Side chains at the interface of a minibinder and an AlpA family phage regulatory protein

Our target was an AlpA family phage regulatory protein: MTTSTPTYLLPTTEQRAEMLRIAGEHERLVRDDERQKITTISRSRTWELERMGKHPLRRKLGSNSVAWLLSDLLWFIHQPSHKEAA

We began with this 93-residue minibinder: SVLEIIVEFIEFTSYLMDDVDDTVRRIEDEEEIKREIESIVREHKEMAKKYLKLVIKESGGNEKYIKLFKAVIEANTSLLLSHIAYILAKKNQ

Structure prediction before any mutation:
Amino acid sequence: MTTSTPTYLLPTTEQRAEMLRIAGEHERLVRDDERQKITTISRSRTWELERMGKHPLRRKLGSNSVAWLLSDLLWFIHQPSHKEAA
Amino acid sequence: SVLEIIVEFIEFTSYLMDDVDDTVRRIEDEEEIKREIESIVREHKEMAKKYLKLVIKESGGNEKYIKLFKAVIEANTSLLLSHIAYILAKKNQ
């Protein structure tokens, strides 16, 4: 954790729509098991990357639950930085 | 801040506890469940080590914060393992 946490650069609305269209998917929230299949990055590494501003931020669904937006994950895996993180 | 690091570790533990629930609900194969739960426990231990290093760094080696976080690690590890035992026992009912 840093006092000046970099912000992960999210895709525009149009870029999200294109990611979903290419994948043949609709927008949805993705739990950790499916996230691992999409990104191939461990839970602990994902949380570390989020702290560094190098991975889309998780969303809280309740007191104990987190998820990620599918279009965020699809965008993440198509960026050059994903290759370096993996 | 040191307190933010500690809170983040507690949140990570809660996230893993939720992941245990999802694993047991989603997977039918008992050997696969065992492997996934072992992975969850391993990742918790890895994160505890990483976050202890962060607490040491961010606190400037302050023993009070280090002792506090070690107690947090112990309590959260106990919670995770107890949760796993409970969920696995429930599955067999």

Two binder helices faced a site with target Trp47 and Ser44 in one part and charged residues, including Arg31 and Arg43, in another. From the binder's first helix, Phe12 and Tyr15 lay against Trp47, while Asp19 paired with Arg43 and Asp22 with Arg31. Its second helix brought Glu36 and Glu43 to Arg43, and Met47 to Trp47.

All the complexes here were modeled, and the binding outcomes are predictions drawn from them, not measurements. Each mutant was built on and compared with the best design so far, which I'll call the reference.

R26M, in the first helix, left predicted binding about the same. Binder Arg26 had formed a salt bridge with target Asp33, whereas methionine only grazed Arg31, so that bridge seemed dispensable.

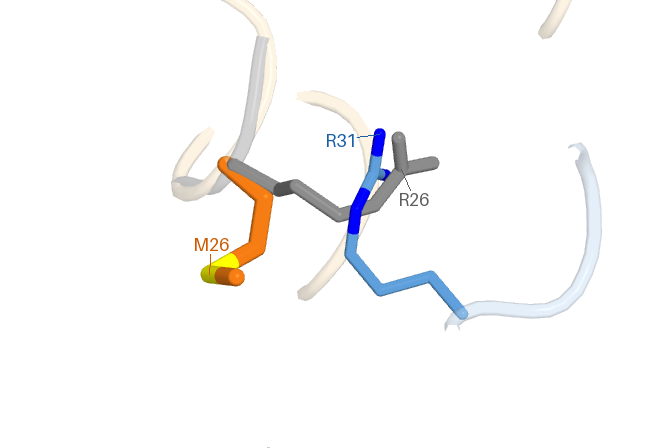
R26M near target Arg31, with the old binder overlaid on the new pose, the old side chain gray, the new one orange and target residues blue. Throughout, dashed lines are the polar contacts of just the one model drawn; some don't hold up in repeat predictions, and the text doesn't count them.

F12R/D22F was predicted to impair binding. Binder Phe12 had rested on target Ser44 and Trp47, and Asp22 had paired with Arg31. The mutant could not be placed reliably; losing either the aromatic packing or the charge pair might have been responsible.

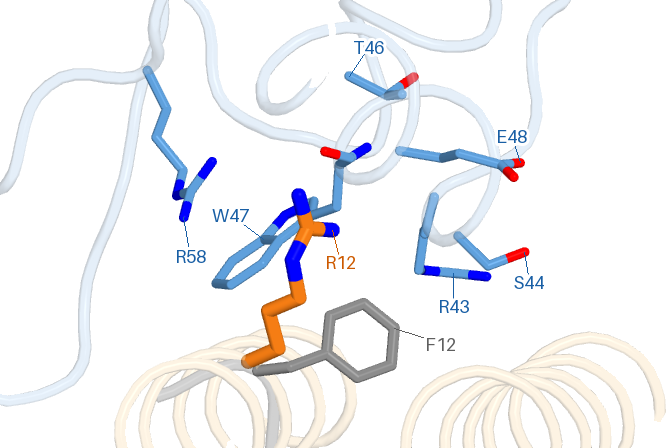
F12R overlaid on the earlier pose, near target Arg43, Ser44 and Trp47.

E8I/E43K came out behind in the prediction. Binder Glu8 had hardly reached the target, but Glu43 had a salt bridge to target Arg43 and hydrogen bonds to the backbone there. No dependable pose emerged. A lysine facing arginine is a plausible cause, though neither mutation was tested alone.

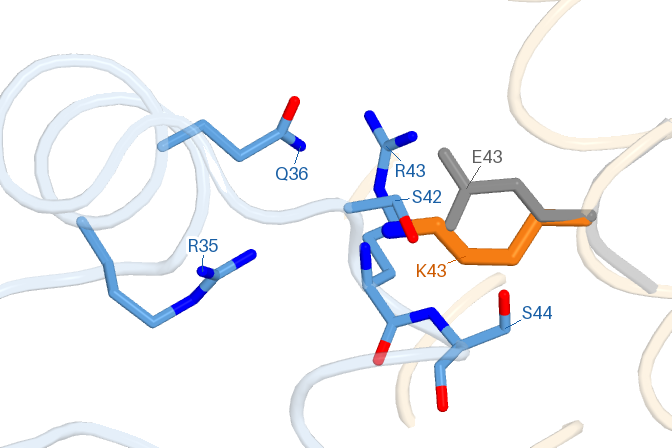
E43K overlaid on the earlier pose, near target Ser42, Arg43 and Ser44.

For E11N/L54Y, the predicted effect was neutral. Asparagine lay against target Trp47 as glutamate had, and the new tyrosine in the second helix only brushed Glu48 and Arg51. Binder Tyr15 lost its packing with Trp47, with no evident net cost.

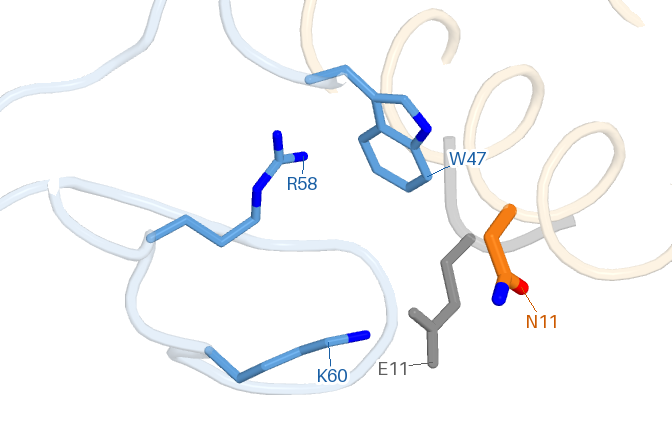
E11N with target Trp47, Arg58 and Lys60.

R26N came out level in the prediction. Asparagine made no lasting contact, again suggesting that the bridge to target Asp33 mattered little. The starting design remained the reference.

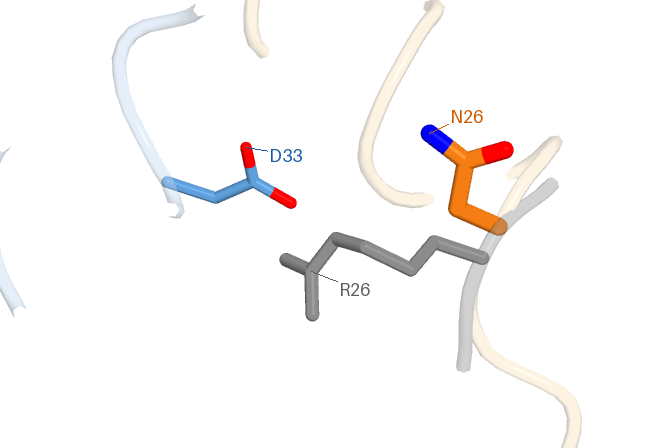
R26N with target Asp33.

R26H/Y51F was predicted to improve binding greatly. Binder position 26 left target Asp33 to lie against Arg31. In the second helix, Tyr51 had skimmed target Arg51, while phenylalanine, lacking the hydroxyl, settled against Trp47. Binder Tyr15 also gave up Val66 and gained hydrogen bonds to Glu50 and, through its backbone, Arg58. Binder Glu11 lost its packing with Trp47, and Asp18 with Asn64. Both rings may have helped seat the binder, but I can't divide the credit. This mutant became the reference.

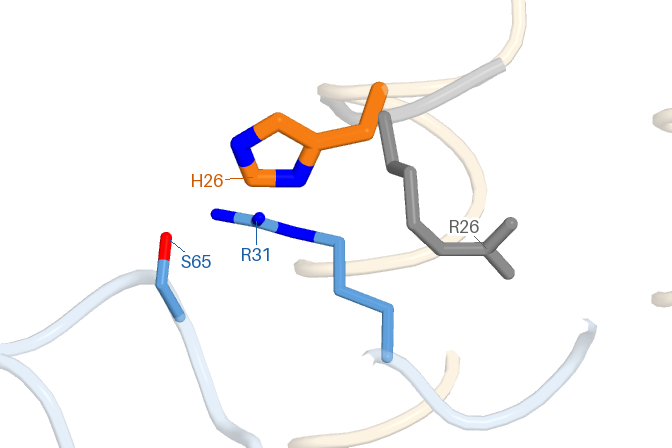
R26H near target Arg31 and Ser65, with the old binder overlaid on the new pose.

The predicted effect of D19P was strongly negative. Binder Asp19 had been bridging target Arg43 and Arg58; proline merely touched Arg43, and binder Tyr15 lost its hold on Glu50 and Arg58. Besides removing the charge, proline may have strained the first helix.

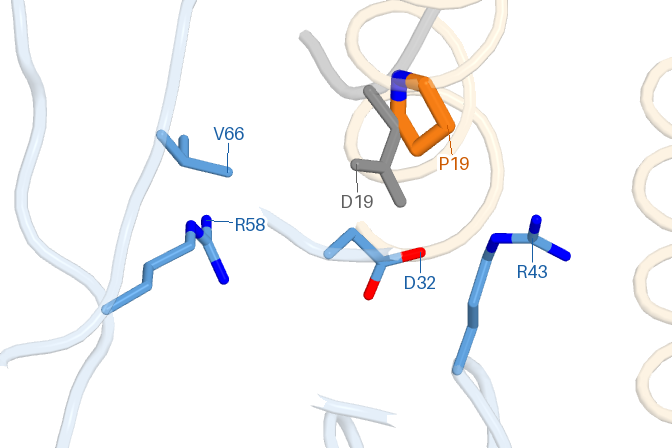
D19P with target Asp32, Arg43, Arg58 and Val66.

D22V/I40Q fell far behind in the prediction. In the reference, binder Asp22 paired with target Arg31 and hydrogen-bonded to the backbone of Val66, while Ile40 in the second helix lay against Arg43. Valine's side chain can make neither polar interaction, but with two mutations and no trustworthy pose, the cause stayed uncertain.

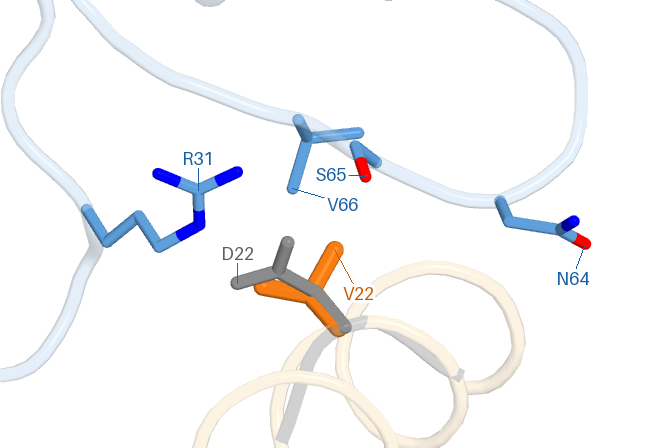
D22V overlaid on the earlier pose, near target Arg31, Ser65 and Val66.

D19W/D22Y was predicted to impair binding severely. Bulky aromatics replaced the aspartates that had engaged target Arg31, Arg43 and Arg58, and the modeling found no settled arrangement. Lost charge and crowding could both have contributed.

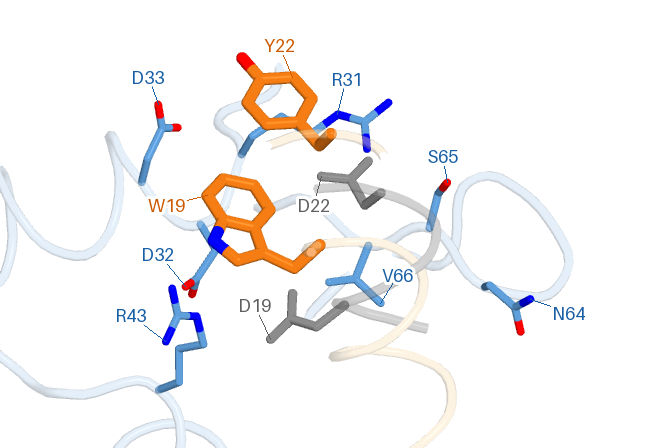
D19W/D22Y with target Arg31, Asp32, Arg43 and Val66.

D22Q, on its own, had a large negative predicted effect. Glutamine scarcely reached target Arg31 and lost the backbone bond to Val66. The binder shifted, separating its Glu11 from target Arg51 and its Tyr15 from Glu50. Polarity alone was apparently no substitute for a short, charged side chain.

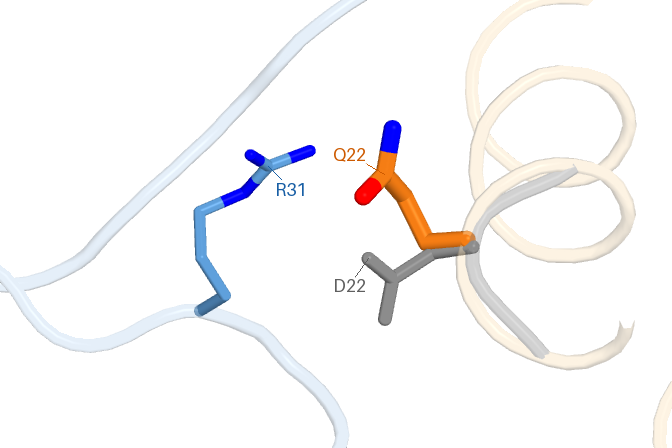
D22Q near target Arg31, with the old binder overlaid on the new pose.

E8A came out ahead in the prediction. In the reference, Glu8 of the first helix had a salt bridge with target Arg51, while alanine only grazed Trp47 and Arg51. An unfavorable approach between binder Asp19 and target Asp32 also disappeared, which may have helped, though the contacts at position 8 don't explain the gain. E8A joined R26H/Y51F in the reference.

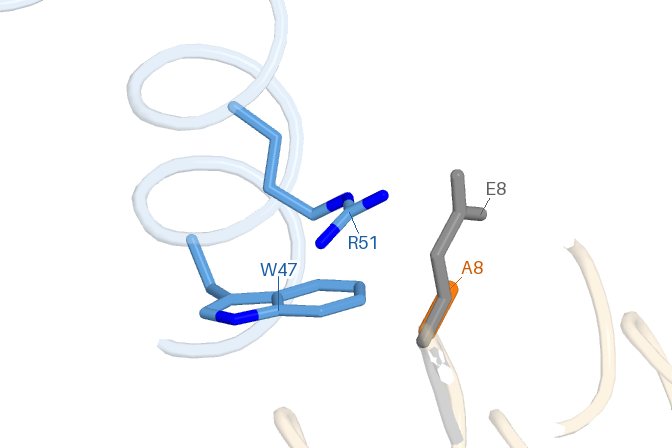
E8A with target Trp47 and Arg51.

With D19F/T23V, the predicted effect was strongly negative. Phenylalanine fitted against target Asp32, Arg43, Val66 and Trp68, but the aspartate's salt bridges were gone, and binder Tyr15 swapped Glu50 and Arg58 for Arg43. Binder position 23 lost only a faint contact with Arg31. Added packing apparently did not make up for these losses.

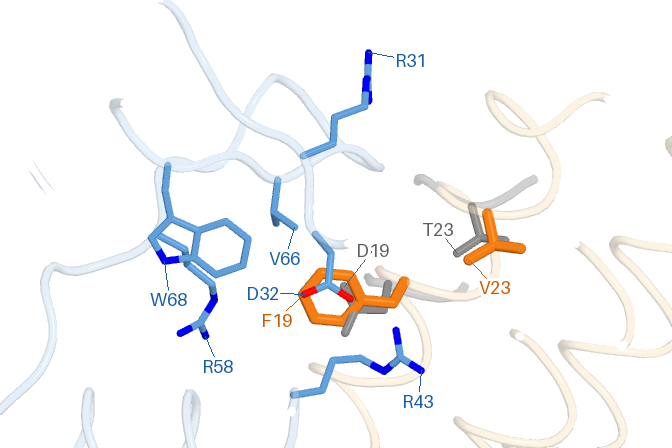
D19F/T23V with target Arg31, Arg43, Arg58, Val66 and Trp68.

L16W came out far behind in the prediction. Leu16, in the first helix, had sat against target Arg43. The mutant had no convincing pose, so I can only infer that tryptophan was too large for that space.

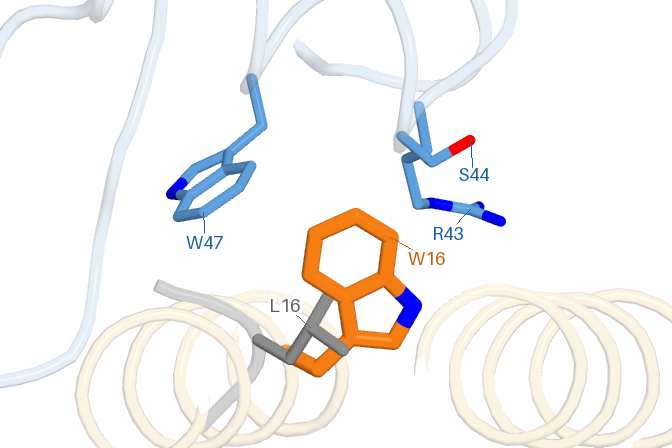
L16W with target Arg43, Ser44 and Trp47.

D19L was predicted to impair binding. Leucine, close to aspartate in shape, touched target Asp32, Arg43 and Val66 but formed no salt bridges, and binder Tyr15 again traded Glu50 and Arg58 for Arg43. This suggested that the charge at position 19 also helped keep the tyrosine in place.

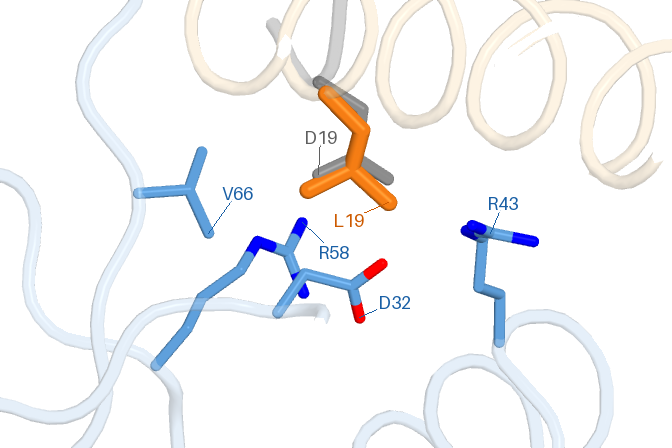
D19L with target Asp32, Arg43, Arg58 and Val66.

R25E made little difference to predicted binding and was not kept. Binder Arg25 had leaned on target Asn64, and glutamate just brushed Asn64 and Ser65. These loop residues are uncharged, which may be why the reversal was tolerated.

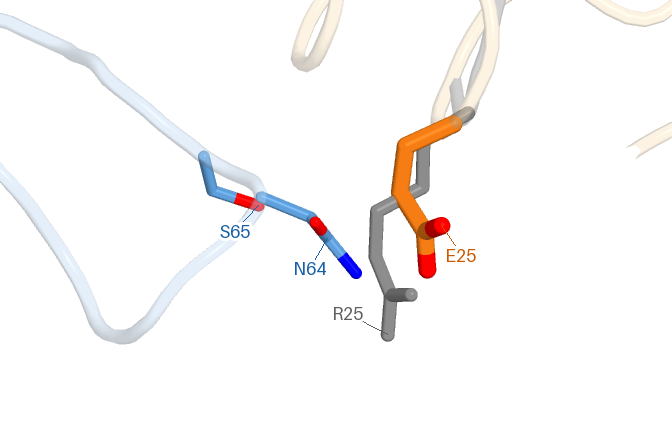
R25E with target Asn64 and Ser65.

Y15M/D22I was predicted to impair binding greatly. Methionine kept the contact with target Trp47 but lost those with Glu50 and Arg58. Isoleucine lay against Asn64 and Ser65 without the aspartate's bonds to Arg31 and Val66. Binder Asp19 also lost its bridge to Arg58, and His26 its hydrogen bond to Ser65. Either mutation could have loosened this polar network.

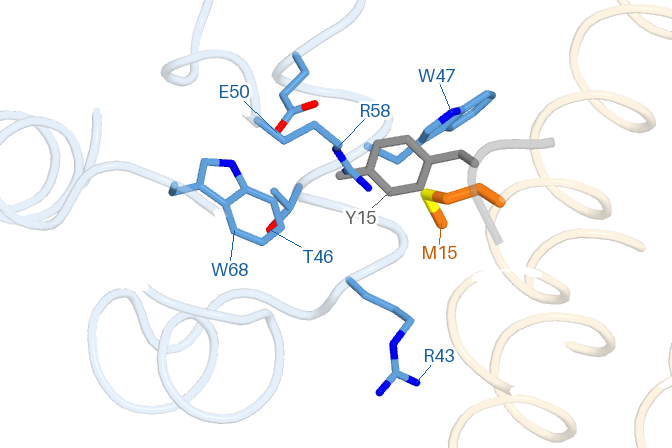
Y15M with target Trp47, Glu50 and Arg58.

The best design overall carried E8A/R26H/Y51F and came out far ahead of the start in the prediction, with a confidently modeled interface: SVLEIIVAFIEFTSYLMDDVDDTVRHIEDEEEIKREIESIVREHKEMAKKFLKLVIKESGGNEKYIKLFKAVIEANTSLLLSHIAYILAKKNQ

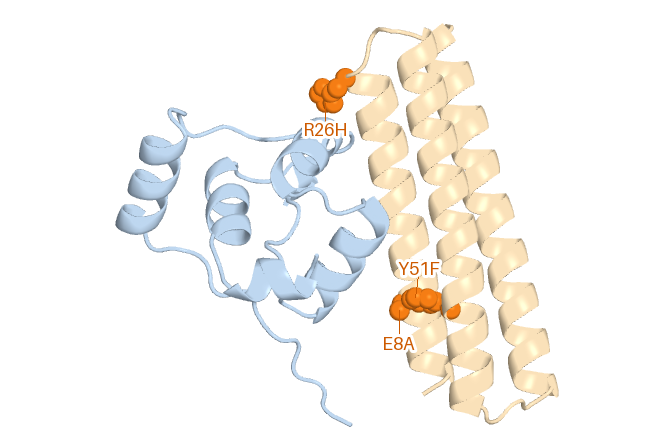
The final complex, with the target pale blue, the binder pale orange and the E8A/R26H/Y51F side chains as orange spheres.

So what did this target want from a binder? Above all, the predictions favored acidic side chains facing its arginines: binder Asp19 between target Arg43 and Arg58, and Asp22 at Arg31 and the Val66 backbone. Binder Glu36 and Glu43 also paired with Arg43, though their separate contributions were untested. Around target Trp47, the favored design placed the aromatic and hydrophobic residues Phe12, Tyr15, Met47 and Phe51, with the tyrosine also bonding to Glu50. It kept leucine at 16, had a small alanine at 8, and carried His26 together with Phe51.

The predictions argued against proline or hydrophobic residues at binder position 19, removing the charge at 22, and tryptophan at 16. Less certainly, since the mutations came in pairs, they disfavored positive charges at 12 and 43 and the loss of Tyr15. The salt bridges from binder positions 8 and 26 could be given up, while those from Asp19 and Asp22 were the ones the predictions most consistently favored keeping.